# Substitutions in a nanobody directed against EthD

The surface covered by the nanobody was a largely helical stretch of ethyl tert-butyl ether degradation protein EthD from Stenotrophomonas chelatiphaga, together with the edge of a nearby strand. All structures and changes in binding described here were computed, and none was checked by experiment.

Target sequence: MLVSYAGRLGDRFDREYYMTRHIPMVEEAWMPLGLQSTDVLFSANGDQEIAAVCLCKFKTEGAMHAALSAPETVAIMSDIERFTDIAPTRRILAGP

Starting nanobody: QVQLVESGGGSVQAGGSLRLSCAASGVTSGITAMGWFRQAPGKQREFVAAINSASGSTYYADSVKGRFTITRDNAKNTMYLQMDSLKPEDTAVYYCNALAWSEDGLLDEYWGQGTQVTVSS

Structure prediction before any mutation:
């Protein structure tokens, strides 16, 4: 699952909170449910119209759906406002 | 669209109890989880409790564990929050939240309008 925060340089995105608070919350909740890795990238130069992306890799598509429906996901979704005003987009991608 | 309506808020003295309800209507078949949040004046909205629609698995904030109980009546598409041993610090507007599948298999978030809970010392 690819999570994208589309935004410009001036948009609020707290990178420190994201890496030190939000991502650990996601990993704690979803790793028991089949999350394998979170790969985070930030915009390198500020004019790319992307604030951040996270590739959330799951063992199976079934594991991803189980994680998204978990009660902890209610808390994860609401934590977004603590680091950004950007609404995330989510895309389901298949590996090779 | 999912629509959420909270009820059961009110005023109570410390040590008392209240039961909040959240009725879901509209396109409810895709709801995966529901939860409660609260916001005190001048504070950020904070997570209280959540429940999985299928399994009934629950998750609580540490501040309410042992005092609050979340339940769901699937037949009525209604979620409840039993709040016992209420403290003045529990005073807030309580919001119902739901997560539901969209047509593209992604997850959408829905909010109710809120219900006031006031706990007097």
């Amino acid at each position: 699952m690819l999570v994208s925060y589309a935004g410009r340089l001036g948009d609020r995105f707290d990178r420190e909170y994201y890496m030190t608070r939000h991502i650990p919350m996601v990993e704690e909740a979803w790793m028991p449910l089949g999350l394998q890795s979170t790969d985070v990238l930030f915009s390198a130069n500020g004019d790319q119209e992307i604030a951040a992306v996270c590739l959330c890799k799951f063992k199976t598509e079934g594991a991803m759906h189980a994680a998204l429906s978990a009660p902890e996901t209610v808390a994860i979704m609401s934590d977004i406002e603590r680091f950004t005003d950007i609404a995330p987009t989510r895309r389901i991608l298949a590996g090779p | 669209q999912v629509q959420l309506v909270e009820s059961g808020g009110g005023s109570v003295q410390a040590g008392g109890s209240l039961r909040l309800s959240c009725a879901a209507s509209g396109v409810t078949s895709g709801i995966t989880a529901m939860g409660w949040f609260r916001q005190a004046p001048g504070k950020q909205r904070e997570f209280v409790a959540a429940i999985n629609s299928a399994s009934g698995s629950t998750y609580y904030a540490d501040s309410v564990k042992g005092r609050f109980t979340i339940t769901r009546d699937n037949a009525k598409n209604t979620m409840y929050l039993q709040m016992d041993s209420l403290k003045p610090e529990d005073t807030a507007v309580y919001y119902c939240n739901a997560l539901a599948w969209s047509e593209d298999g992604l997850l959408d978030e829905y909010w109710g309008q809120g219900t006031q809970v006031t706990v007097s010392s």

Residues are numbered sequentially along each chain, without an antibody numbering scheme. In the starting model, the binder's CDR2 lay around target residues S69 to E72, while CDR3 reached from H65 and L68 across M77 to R90. Framework residues F37 and F47 covered the target's V74, and Q44 and R45 hydrogen-bonded to its R82. Each mutant was built on the running best and compared with it. All substitutions were in the binder.

## 1. T32I+A50V

Predicted affinity was about unchanged, but the binder adopted a different pose. T32 had packed on target S69, and A50 on P71 and V74, whereas I32 met P24 and E28, and V50 met T20. The mutant therefore said little about the original site, and the starting design was kept.

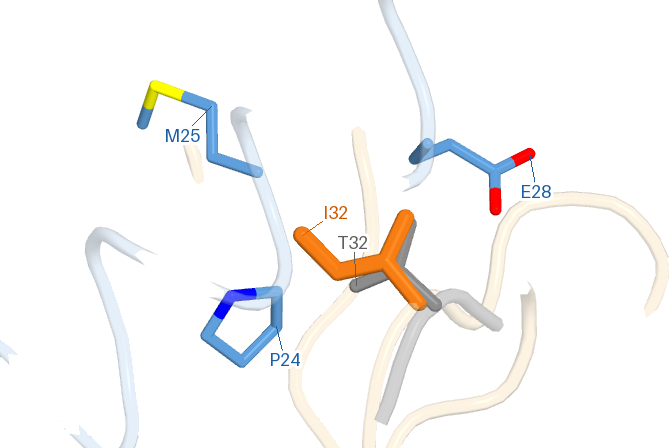
T32I near target P24, M25 and E28, with the old binder laid onto the new pose (old side chain gray, new orange, target residues blue). Throughout, dashed lines are the polar contacts of just the one model drawn; only those that persist from model to model count as bonds in the text.

## 2. L99T+L107M

This pair gave a much lower predicted affinity, and no reliable pose emerged. Both CDR3 leucines had touched target M77, with L99 also covering T73 and V74, and L107 covering L68. A smaller, polar threonine may have suited this nonpolar patch poorly, although the substitutions were not tested separately.

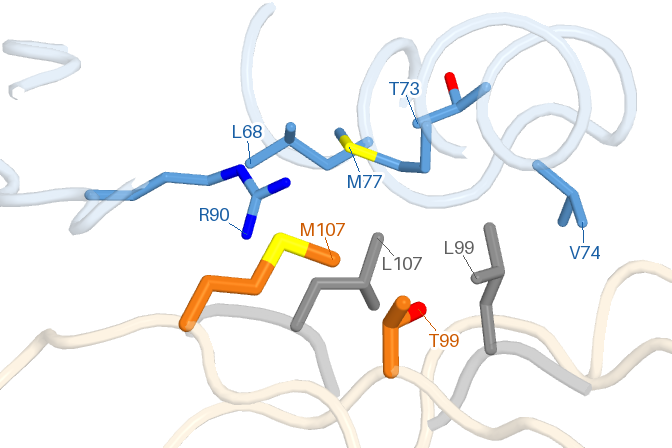
L99T and L107M with target L68, T73, V74, M77 and R90.

## 3. G35R+L107F

Predicted affinity fell sharply, and the complex could not be modelled with confidence. G35 had only grazed target V74, while L107 had packed on L68 and M77. A long, charged arginine might not fit where glycine had been, but this mutant alone could not assign the loss.

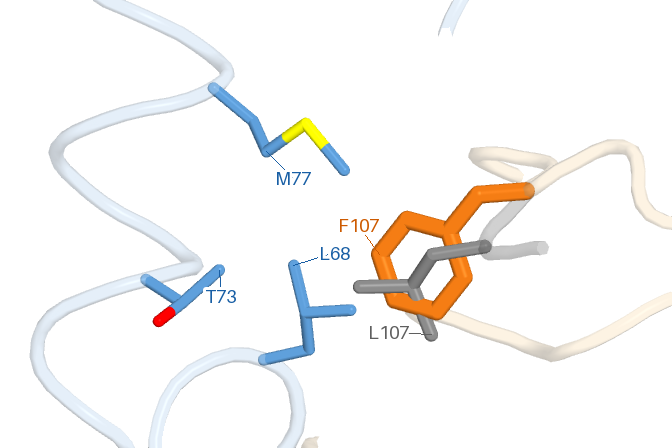
L107F by target L68, T73 and M77, with the mutant laid onto the earlier pose.

## 4. A50F+T58Y

With these two aromatic residues in CDR2, predicted affinity was far lower and the pose uncertain. A50 had sat against target P71 and V74, and T58 had brushed P71. Crowding around the proline was a plausible cause, from either ring or both.

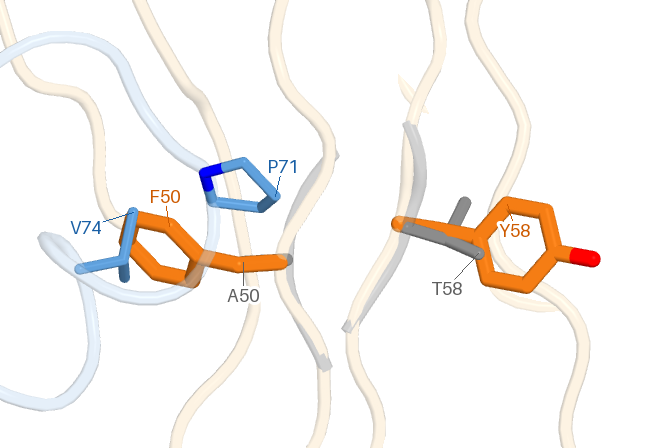
A50F and T58Y by target P71 and V74, with the mutant laid onto the earlier pose.

## 5. Y59R

This single substitution greatly lowered predicted affinity and left no dependable pose. Y59 had packed on target P71 and E72. Arginine could in principle pair with the glutamate, but the result suggested that a flat ring against the proline mattered more than a complementary charge.

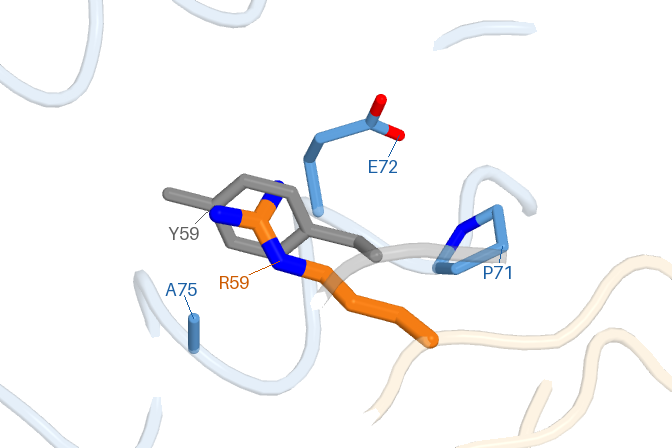
Y59R with target P71, E72 and A75.

## 6. G35P+S57A

Predicted affinity was much lower, with no convincing placement of the binder. G35 had lain at the margin of target V74, and S57 against P71. Proline restricts the backbone and may have distorted the binder, though the loss of the serine hydroxyl could also have contributed.

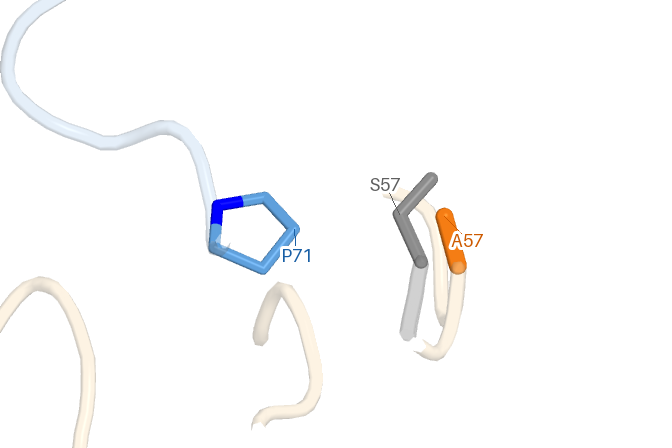
S57A by target P71, with the mutant laid onto the earlier pose.

## 7. A33L+L106V

A large drop in predicted affinity followed, and the binding mode was unresolved. A33 had lightly touched target S69, A70 and V74, and L106 had packed on R90. Leucine may have been too bulky so near the helix, or the shorter valine may have given up useful packing.

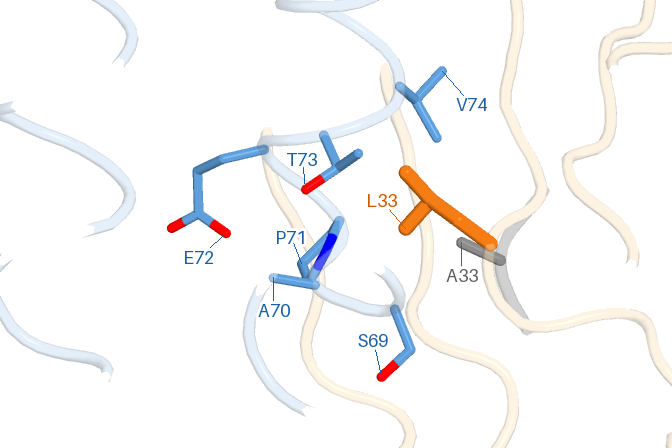
A33L by target residues S69 to V74, with the mutant laid onto the earlier pose.

## 8. A33Y+W101V

The mutant had a far lower predicted affinity and no trustworthy pose. It put a large ring at A33, close to target S69, A70 and V74, and removed the tryptophan that had covered H65 and L68. Crowding at one site and lost cover at the other were both possible.

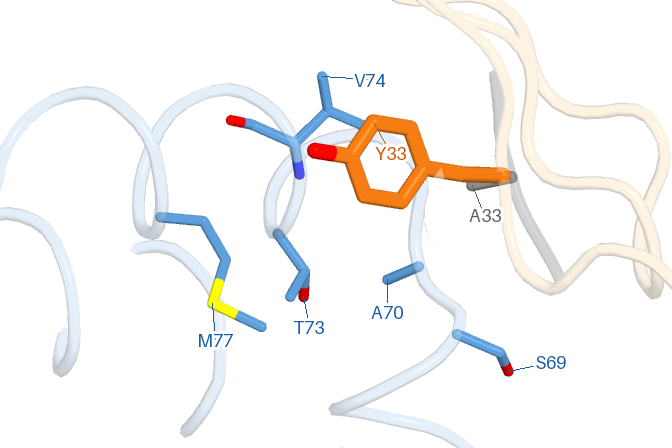
A33Y by target S69, A70, T73, V74 and M77, with the mutant laid onto the earlier pose.

## 9. L107F

On its own, L107F left predicted affinity essentially level. Phenylalanine kept the leucine's packing on target L68 and M77 and added a backbone hydrogen bond to R90. Binder T32 gained a hydrogen bond to the L68 backbone and N52 packed on S69, but S57 left P71 and L106 left R90.

These gains and losses may have cancelled, and the starting design remained the running best. Tolerance of F107 also pointed to G35R as the likely liability in mutant 3.

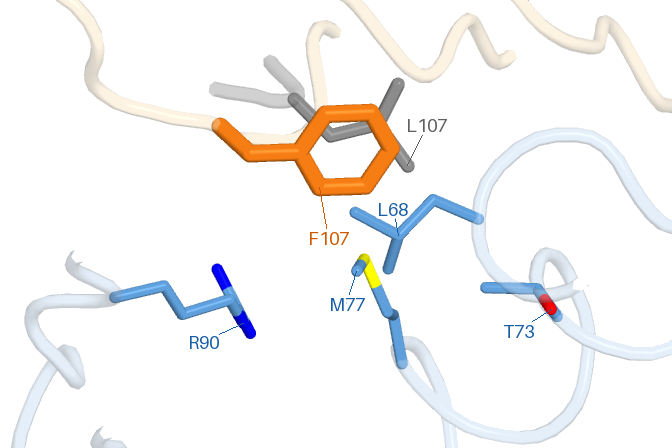
L107F with target L68, T73, M77 and R90.

## 10. A33S+S57V

Predicted affinity dropped steeply, and no pose could be assigned with confidence. A polar serine replaced the alanine bordering target S69, A70 and V74, while a branched valine replaced the serine on P71. Both changes were modest, and the earlier contacts did not explain so large an effect.

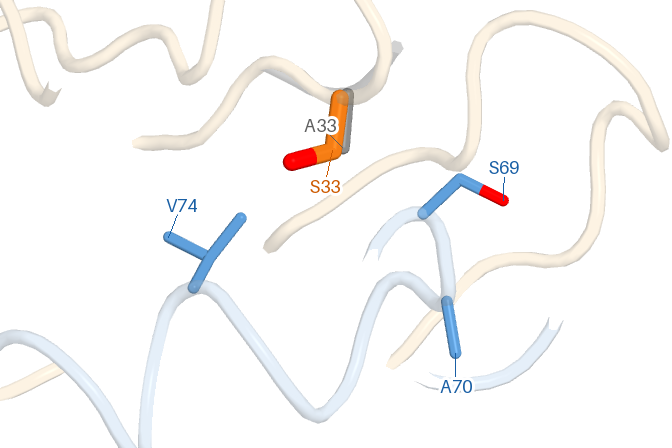
A33S by target S69, A70 and V74, with the mutant laid onto the earlier pose.

## 11. L107F+E109D

Predicted affinity was much higher, and this mutant became the running best. F107 again packed on target L68 and M77 and made a backbone hydrogen bond to R90, while D109 touched M77 as the glutamate had. The other shifts of mutant 9 recurred, and binder W101 now also reached target I92.

Since L107F alone had been neutral, the gain depended on E109D, at least alongside F107. The shorter side chain may have let CDR3 settle more favorably against the target.

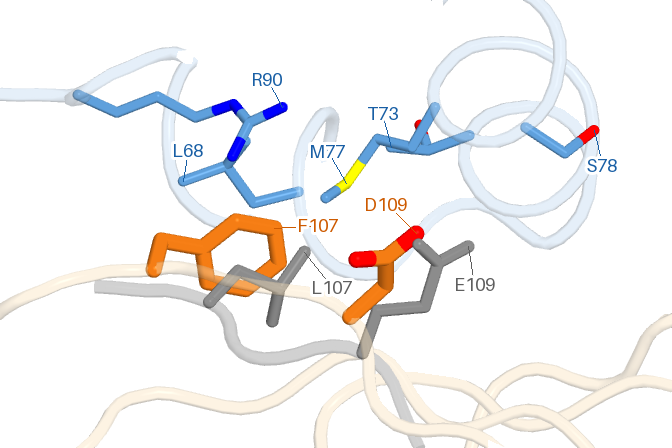
L107F and E109D with target L68, T73, M77, S78 and R90.

## 12. L106T+D109Q

There was little change in predicted affinity, and the running best stood. Neither L106 nor T106 held a steady target contact, and Q109 packed on M77 as D109 had, although binder N52 lost its packing on S69. Glutamine is about as long as glutamate, so shortness alone was unlikely to explain the benefit of D109, and a negative charge did not appear necessary.

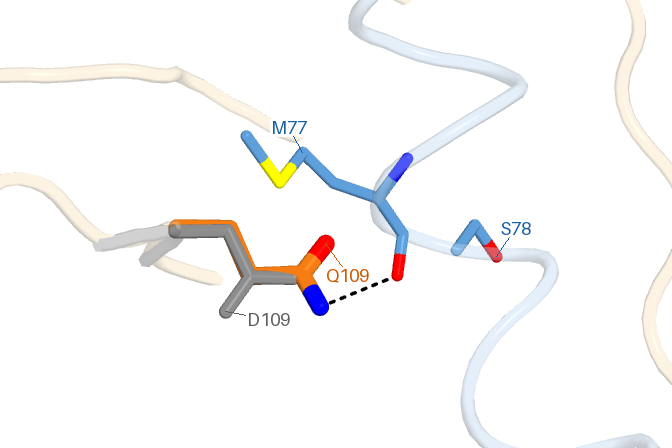
D109Q with target M77 and S78.

## 13. L106M+F107A

This combination lowered predicted affinity greatly and yielded no credible pose. L106 had lacked a stable contact, whereas F107 had covered target L68 and M77 and bonded through its backbone to R90. Removing the ring was the likelier cause, since alanine could fill little of that hydrophobic space.

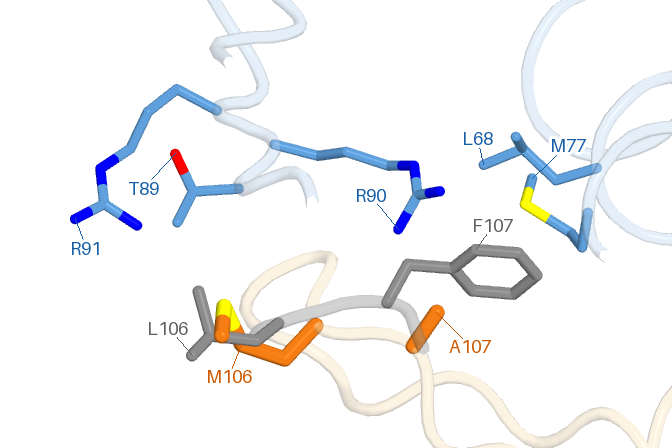
L106M and F107A with target L68, M77, T89, R90 and R91.

## 14. N52S

Predicted affinity rose with N52S, which was carried into the running best. Serine preserved the hydrogen bond to the backbone of target S69 but gave up the asparagine's packing on that residue, and binder S57 returned to P71. The smaller polar side chain may have allowed CDR2 to sit closer to the target.

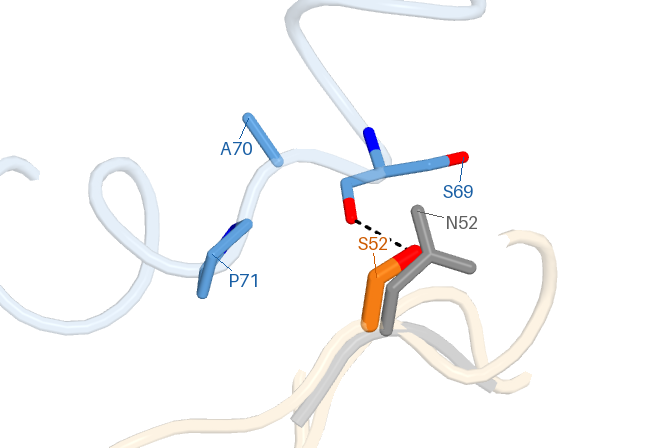
N52S with target S69, A70 and P71.

## 15. W101I+F107L

The pair had a lower predicted affinity and was not retained. W101 had packed on target L68 and I92, but I101 reached only L68. L107 touched M77 and R90 and kept the backbone hydrogen bond, yet lost L68, and binder D109 lost M77. Shrinking both side chains together probably left this patch less well covered.

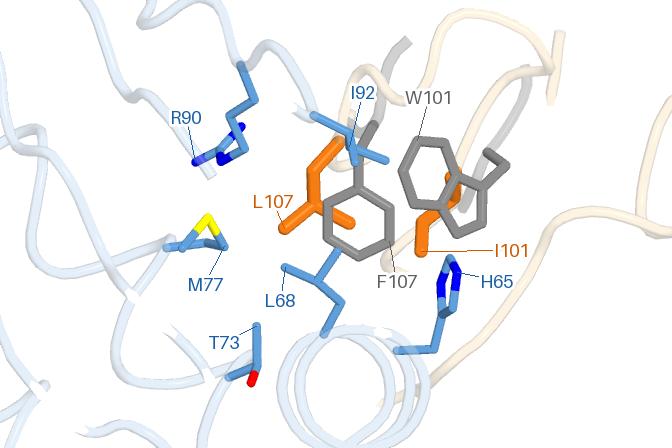
W101I and F107L with target H65, L68, T73, M77, R90 and I92.

## 16. S57N

Predicted affinity stayed about the same, so serine was kept. Asparagine packed on target P71 just as serine had, suggesting that this position could accommodate a somewhat larger polar side chain without benefiting from it.

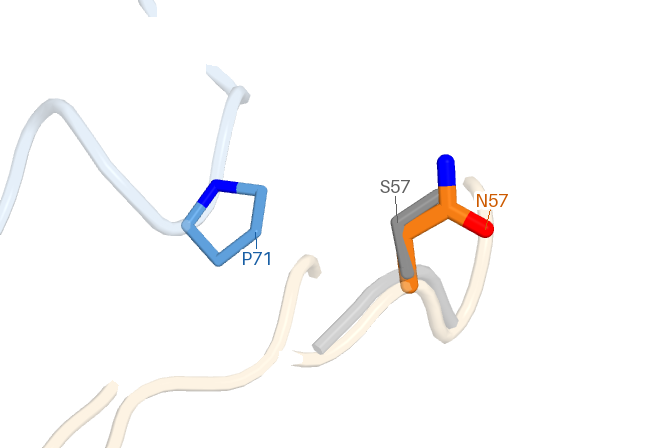
S57N with target P71.

## 17. A54T+W101I

Predicted affinity was higher, and both substitutions entered the running best. A54 had made no steady contact, and T54 only skimmed target S69. I101 retained the tryptophan's packing on L68 and I92. Elsewhere in the binder, G105 formed a backbone-to-backbone hydrogen bond with target I92, L106 packed on R91, and F107 reached M1.

With F107 still present, unlike in mutant 15, the smaller isoleucine may have let CDR3 approach the strand more closely. Neither substitution was tested alone, so the credit could not be divided.

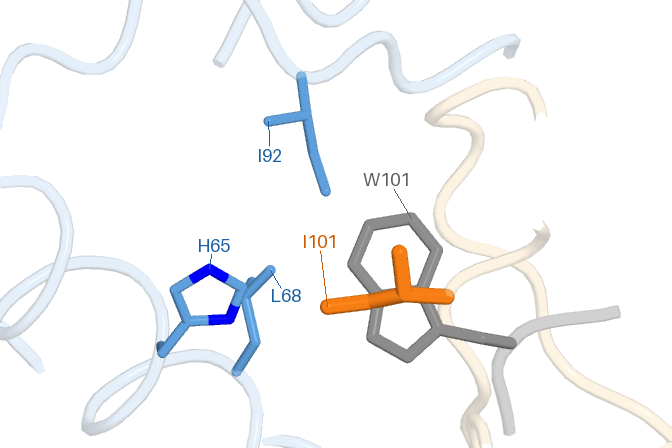
W101I with target H65, L68 and I92.

## The final design

Mutant 17 was the best design overall, carrying N52S+A54T+W101I+L107F+E109D. Its interface was modelled confidently, and its predicted affinity was much higher than that of the starting nanobody.

Final sequence: QVQLVESGGGSVQAGGSLRLSCAASGVTSGITAMGWFRQAPGKQREFVAAISSTSGSTYYADSVKGRFTITRDNAKNTMYLQMDSLKPEDTAVYYCNALAISEDGLFDDYWGQGTQVTVSS

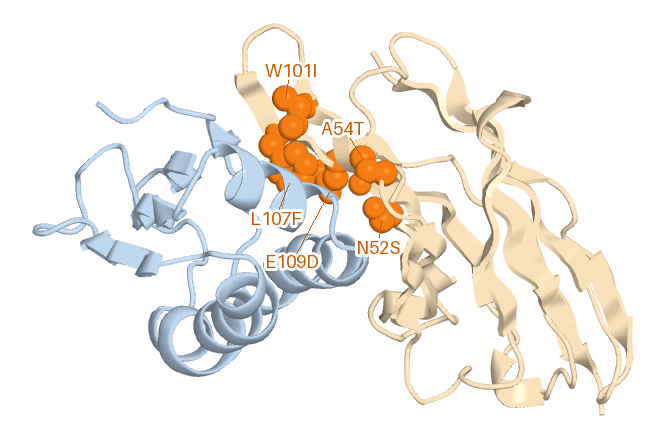
The final complex, with the target pale blue, the binder pale orange and side chains that differ from the start as orange spheres.

## What the target favored in a binder

The predictions favored hydrophobic cover along the target's helical face: binder F37 and F47 around V74, L99 on T73, V74 and M77, and a large nonpolar residue at 107, phenylalanine in the best design, across L68 and M77. Alongside F107, isoleucine at 101 sufficed to bridge L68 and I92. Backbone hydrogen bonds from binder 105 and 107 to target I92 and R90 tied CDR3 to the strand's edge, and Q44 bonded to R82.

Around target S69 and P71, the models favored a small hydrogen-bonding residue at binder 52, tyrosine at 59, and serine or asparagine at 57. At 109, aspartate was preferred to glutamate alongside F107, and glutamine appeared acceptable.

The clearest substitution to avoid was arginine at 59. The predictions also argued against replacing A33 or G35, placing an aromatic ring at 50, introducing threonine at 99, or cutting 107 back to alanine, although these cautions rested on paired substitutions.